# Designing a minibinder against a PTS EIIA type-2 domain-containing protein

The target was a PTS EIIA type-2 domain-containing protein from Bacillota.

Target sequence: MIEQLFTAQTVAVDVPARDWEEAVRFGGALLAASGAAEERYGEAMVETVKSIGSYIVIAPGLAMPHARPECGAKRLGMAFVRLAHPVPFGNEEYDPVDLLVFLCAPDHNSHISAIAELMELIEDEAFLTRVRAGMSKDEILDDIRKKEFSAS

Starting binder sequence: GPKLFNFKLENRESLKKQFEEFKKEFRKAMKESPEVTEEYVEKAEKLFKKVDKRLDNPDADLELTYIMIKMINEIYITPLVLPQ

Folding the sequences together gives this model.
């Protein structure tokens, strides 16, 4: 399922964000351009991070920004971003962040289903290592699309 | 009101105890939340089983299991912190 949500429009590498807010708004713009979210969703993700802190930094250098469906999610969408330079999110354990996976879902059931499949992608340590070694956008897309997701 | 969980990775037994408390609080909170469906709870319980199997398997990578728990924590936090 999620392998089809990543496209040439929703995968970006070497993104020059100066801070975490710019990085999160960039991901929101990718989701909006793909039609998965309204323009306001990026700001909603920023407000979520401000409200609940850096809990969205879930692994060394990896953040999973998202907001509630009611904040402008139109359909299930994902975006994958590698930053040109890592930025701090305020997470003492895992900062700085250089990889972001953005998620939007139109309802809570779609949201939890997307998280389930995303766990399968994150489990692939070799994939994340290759991404950090400088994979191109097309290589990232090819790797994701070769992966068989089970979510069972 | 419900409390945000701040999981700590110390050792397998400690993480198991933290996850058990999380599941208990999740179930209590979902019973009190009119916006959640039976389907949502069923999907969450499937993820809990996946994590429980990893916690009970000493060969399963503990740091990766900890990451999975933090992702599951987003299920709990998201419905409870945003206005309905």
């Amino acid at each position: 399922m999620i392998e089809q949500l990543f496209t040439a429009q929703t995968v970006a590498v070497d993104v020059p964000a100066r801070d975490w807010e710019e990085a999160v708004r960039f991901g929101g713009a990718l989701l909006a351009a793909s039609g998965a979210a309204e323009e306001r969703y990026g700001e909603a993700m920023v407000e979520t991070v401000k409200s609940i802190g850096s809990y969205i930094v879930i692994a060394p250098g990896l953040a999973m920004p998202h907001a509630r469906p009611e904040c402008g999610a139109k359909r299930l969408g994902m975006a994958f971003v590698r930053l040109a330079h890592p930025v701090p999110f305020g997470n003492e354990e895992y900062d700085p962040v250089d990889l972001l996976v953005f998620l939007c879902a139109p309802d809570h059931n779609s949201h939890i289903s997307a998280i389930a499949e995303l766990m399968e992608l994150i489990e692939d340590e070799a994939f994340l290592t290759r991404v950090r070694a400088g994979m191109s956008k097309d290589e990232i897309l090819d790797d994701i699309r070769k992966k068989e997701f089970s979510a069972s | 009101g419900p409390k945000l969980f701040n999981f700590k990775l110390e050792n397998r037994e400690s993480l198991k105890k933290q996850f058990e408390e999380f599941k208990k609080e999740f179930r209590k909170a979902m019973k009190e939340s009119p916006e959640v469906t039976e389907e949502y709870v069923e999907k969450a319980e499937k993820l809990f089983k996946k994590v429980d199997k990893r916690l009970d398997n000493p060969d399963a990578d503990l740091e990766l299991t900890y990451i999975m728990i933090k992702m599951i924590n987003e299920i709990y936090i998201t419905p409870l912190v945003l206005p309905q």

All structures and effects on binding described here came from predicted complexes, and none was measured.

## The binder's tail and helix 3

The first variant, L82A, shortened a leucine in the binder's C-terminal tail that lay against target R68. Computed binding went down sharply, and the binder could no longer be placed reliably. Alanine probably lacked the reach to cover the aliphatic part of the arginine.

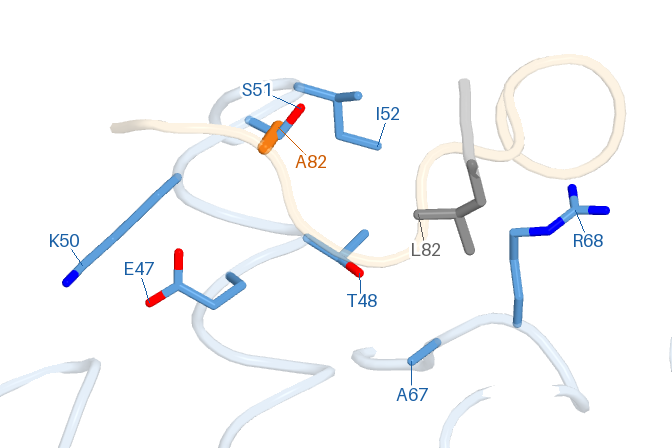
L82A laid onto the earlier design's pose near target T48, I52 and R68, with the old side chain gray, the new one orange and target residues blue. The close-ups each come from a single predicted structure, whose polar contacts are dashed; the text counts only contacts that most of the models share.

M71T replaced a methionine in binder helix 3 that nestled among target I58, I115, L118, M119 and I122. It was computed to be strongly unfavorable, with no dependable docking. A short, polar, branched threonine would presumably leave this hydrophobic pocket largely empty.

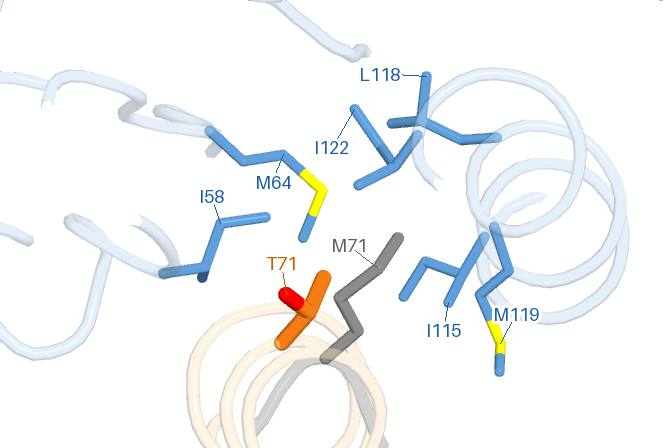
M71T laid onto the earlier design's pose among target I58, M64, I115, L118, M119 and I122.

One turn along, binder I75 touched target I112. With I75Y, computed binding went far down and the pose became uncertain. The likeliest explanation was that a large ring with a hydroxyl did not fit the space occupied by isoleucine.

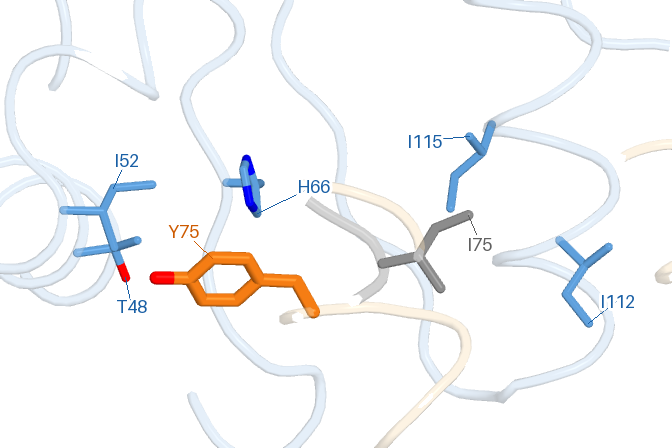
I75Y with target H66, I112 and I115.

M68K altered a binder methionine that rested on target M119 and E123. Computed binding went up, making this the best design so far. The lysine kept the M119 contact and formed a salt bridge with E123, which binder K50 gave up. In the tail, L82 also reached target I52, and Q84 met target R68. Lysine seemed suited to this boundary, offering a hydrocarbon stem to the methionine and a charge to the glutamate.

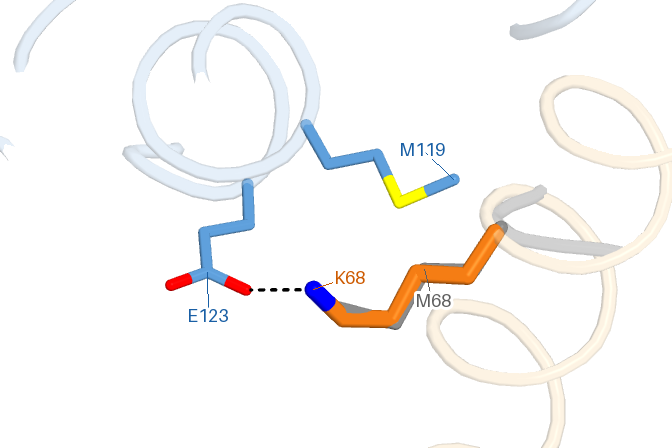
M68K beside target M119 and E123.

With K68 carried forward, Y66P removed a binder tyrosine that leaned on target E93 and hydrogen-bonded to it. The mutation was computed to be highly unfavorable, and no convincing complex emerged. Besides losing those contacts, proline lacks a backbone NH and may have distorted helix 3.

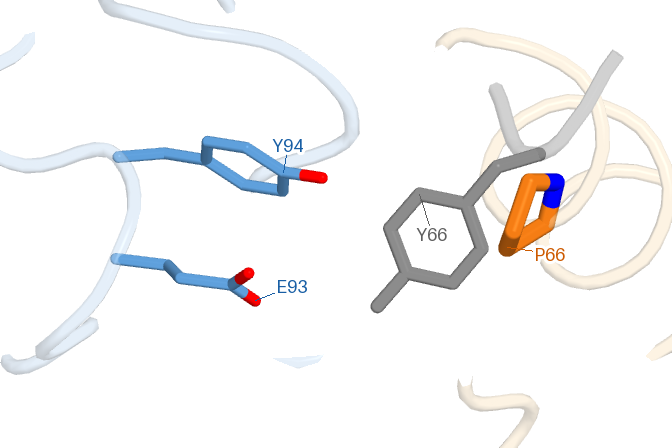
Y66P near target E93 and Y94.

## Helices 2 and 3 along the target's I112–E123 helix

The next variant combined K53E and P79V. Binder K53, in helix 2, had no lasting target contact, while P79, at the end of helix 3, made a backbone hydrogen bond to target R68. Computed binding went up by a large margin, and both mutations joined K68 in the best design so far.

E53 stayed clear of the target, whereas V79 kept the hydrogen bond and added packing on target H108. Binder L47 also gained target M119, Y66 gained target Y94, and E74 hydrogen-bonded to the backbone of target I56, although L82 left I52. Valine offered the more visible explanation, but neither mutation was tested alone.

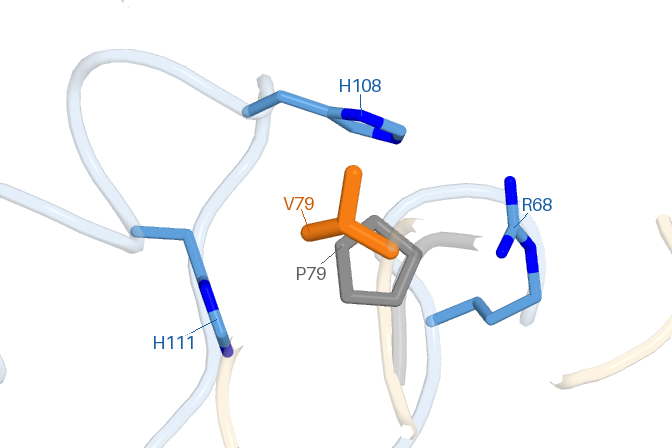
P79V with target R68, H108 and H111.

A44N changed a helix 2 alanine that only grazed target I112. Computed binding held about level, and the mutation was not kept. Asparagine was just as marginal a partner for I112, and neighboring binder residues traded contacts around target N109. The position apparently lay far enough out to accept a small polar group.

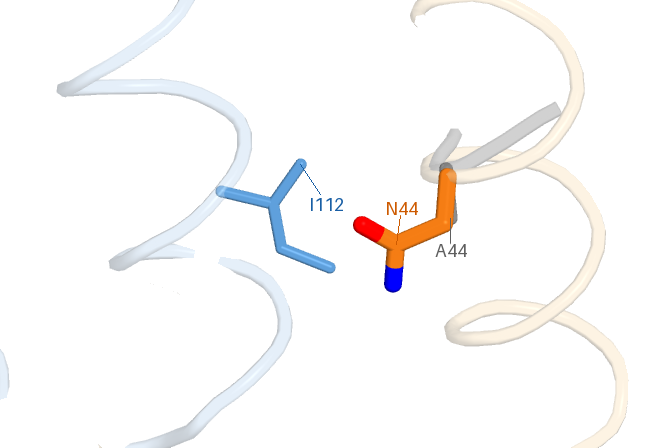
A44N near target I112.

K68F and I72M came together, replacing the binder's salt bridge to target E123 and an isoleucine that touched target M119. The pair was computed to be roughly neutral and was set aside. F68 lay against M119 and E123, M72 scarcely reached M119, and binder K50 resumed its bridge to E123. Binder E74 and T78 lost hydrogen bonds to target I56 and H66, respectively. Ring packing and the returning K50 may have compensated, so a charge at 68 did not appear essential.

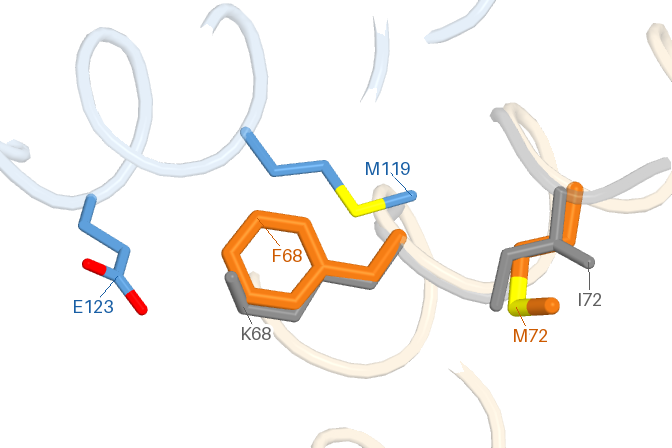
K68F and I72M beside target M119 and E123.

Another variant paired L47N with K68E. Binder L47 had covered target I112, A116 and M119, and K68 had bridged to target E123. Here computed binding went down steeply, leaving no trustworthy pose. Asparagine would put a polar group on a hydrophobic patch, and glutamate would face a like charge; either or both could have been responsible.

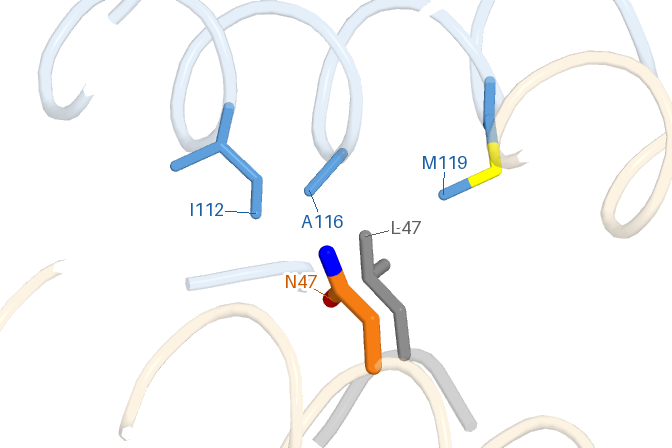
L47N with target I112, A116 and M119.

## The start of helix 3 and the target's E93–Y94 loop

Binder I67 sat against target A59. Swapping it for its isomer, I67L, left computed binding essentially unchanged, so isoleucine stayed. The leucine touched target I58, I122 and E123 instead, while binder Y66 and K70 lost their packing on target Y94. One set of contacts seemed to have been exchanged for another of similar worth.

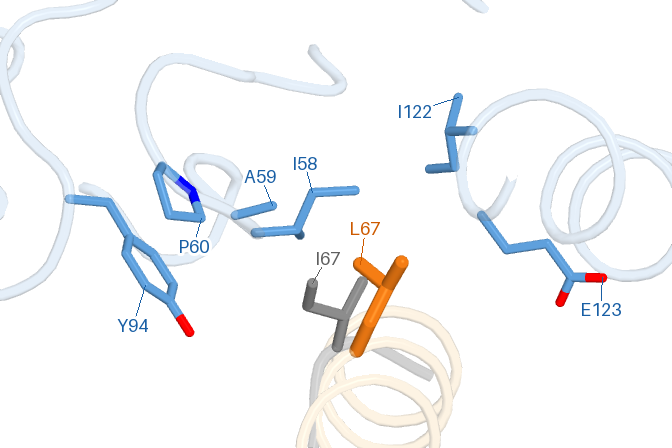
I67L among target I58, A59, P60, Y94, I122 and E123.

L64K and Y66H were made together. Binder L64 had rested on target E123 and E125, and Y66 had hydrogen-bonded to target E93 while touching both E93 and Y94. The combination was computed to be unfavorable. K64 hardly met either glutamate and formed no salt bridge, and H66 hydrogen-bonded to Y94 instead. Lost packing was a plausible cause, though this variant alone could not say at which position.

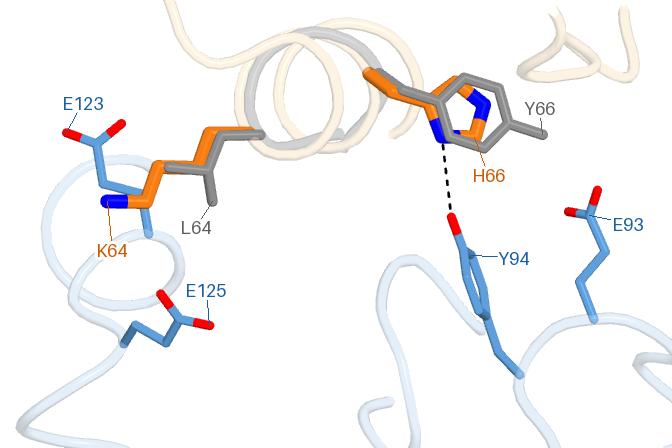
L64K and Y66H with target E93, Y94, E123 and E125.

## The margins of the interface and the target's V57–I58 stretch

K46L in helix 2 and L80K in helix 3 replaced binder residues with no persistent hold on the target. Computed binding hardly moved, and neither was retained. The new side chains did not engage the target either, which probably explained the tolerance. Elsewhere, binder L4 and N6 reached target Y55 and K70 hydrogen-bonded to the backbone of target V57, while the K70–Y94 and E74–I56 contacts lapsed.

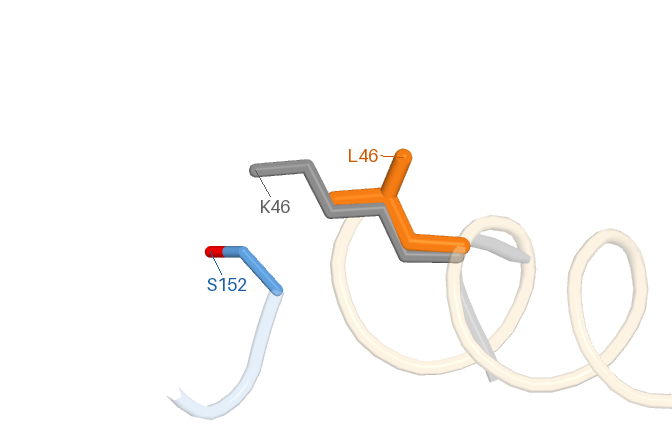
K46L near target S152.

K70E reversed the charge of a binder lysine that lay on target I58 and Y94 and formed a salt bridge with target E93. Computed binding went down. The glutamate kept only I58, and binder Y66 also lost its packing on E93. An acid facing this acidic loop was presumably repelled where lysine had been attracted.

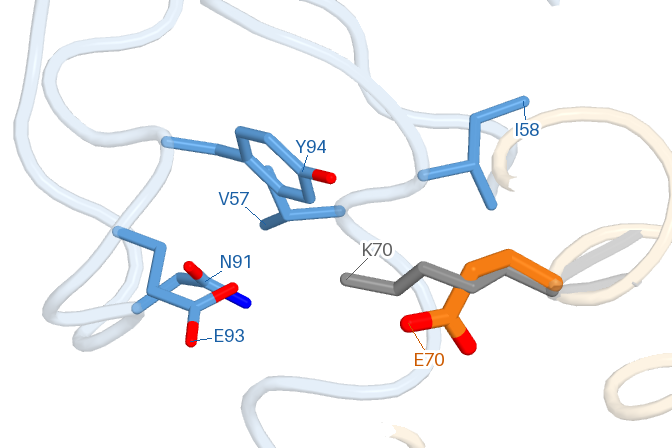
K70E with target V57, I58, E93 and Y94.

L80F put an aromatic ring in place of a binder leucine that made no regular target contact. It was computed to be favorable and became part of the best design so far. F80 made no regular contact either, but nearby L82 now reached target T48 and I52, while Y66 lost target Y94. The ring may have helped position the tail, although its own contacts did not explain the gain.

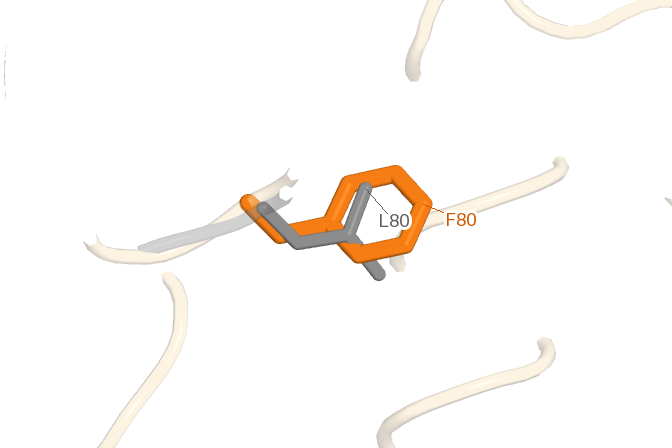
L80F, with no target residue close enough to be drawn.

## Target I112–M119 and the acidic loop

On that background, L47H and K70Q changed the binder leucine over target I112, A116 and M119, and the lysine that touched target I58 and Y94 and bridged to E93. Together they sent computed binding far down. H47 retained all the leucine's partners. Q70 stayed on I58 and hydrogen-bonded to its backbone, but lost Y94 and the salt bridge. A polar ring on a greasy patch and the missing charge could both have contributed, and their shares were not separated.

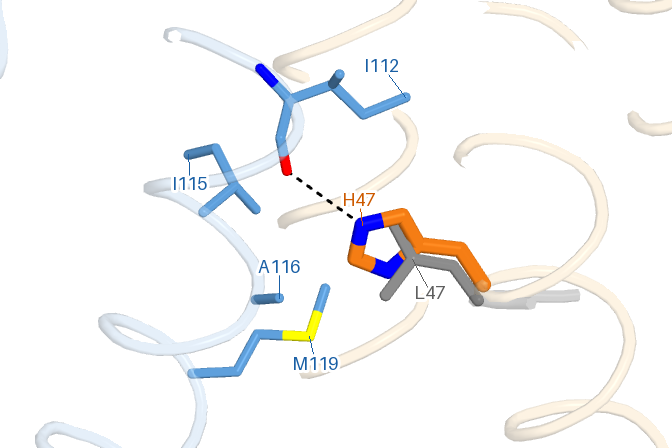
L47H with target I112, I115, A116 and M119.

Y66H was then made alone, replacing the binder tyrosine that packed against and hydrogen-bonded to target E93. Computed binding stayed about the same, and tyrosine was retained. Histidine again hydrogen-bonded to target Y94, so either polar ring seemed adequate. This pointed to L64K as the likelier cause of the earlier paired loss, although the backgrounds differed at position 80.

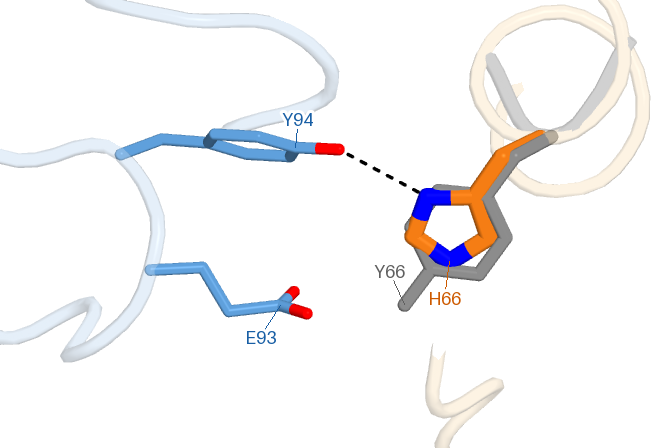
Y66H beside target E93 and Y94.

## What the target wants from a binder

The best design overall carried K53E, M68K, P79V and L80F. Its computed binding was far above that of the start, and its interface was predicted with confidence.

Final binder sequence: GPKLFNFKLENRESLKKQFEEFKKEFRKAMKESPEVTEEYVEKAEKLFKKVDERLDNPDADLELTYIKIKMINEIYITVFVLPQ

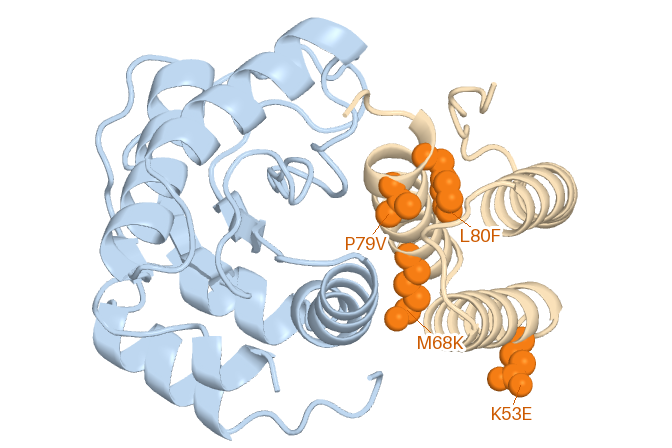
The whole final complex, with the target pale blue, the binder pale orange and side chains that differ from the start as orange spheres.

The predictions favored a hydrophobic center on binder helix 3: a long nonpolar M71 in the pocket around target I58, I115 and M119, and a compact I75 against target I112. Leucine was preferred at binder 82, against target T48, I52 and R68, and probably at 47 and 64, though those two were changed only in pairs. Binder E74 and T78 lay against target H66, and Y40 and K43 against target I112, but none was mutated.

At the acidic rim, the models favored binder K70 facing target E93 and K68 facing target E123, with phenylalanine at 68 tolerated alongside M72. Tyrosine or histidine served at binder 66, and isoleucine or leucine at 67. Near the tail they favored F80, apparently indirectly, and V79, whose gain came jointly with E53.

The predictions argued against shortening the side chains at binder 71 or 82, a bulky ring at 75, proline at 66 and an acid at 70. With less certainty, they also disfavored an acid at 68, lysine at 64 and polar residues at 47.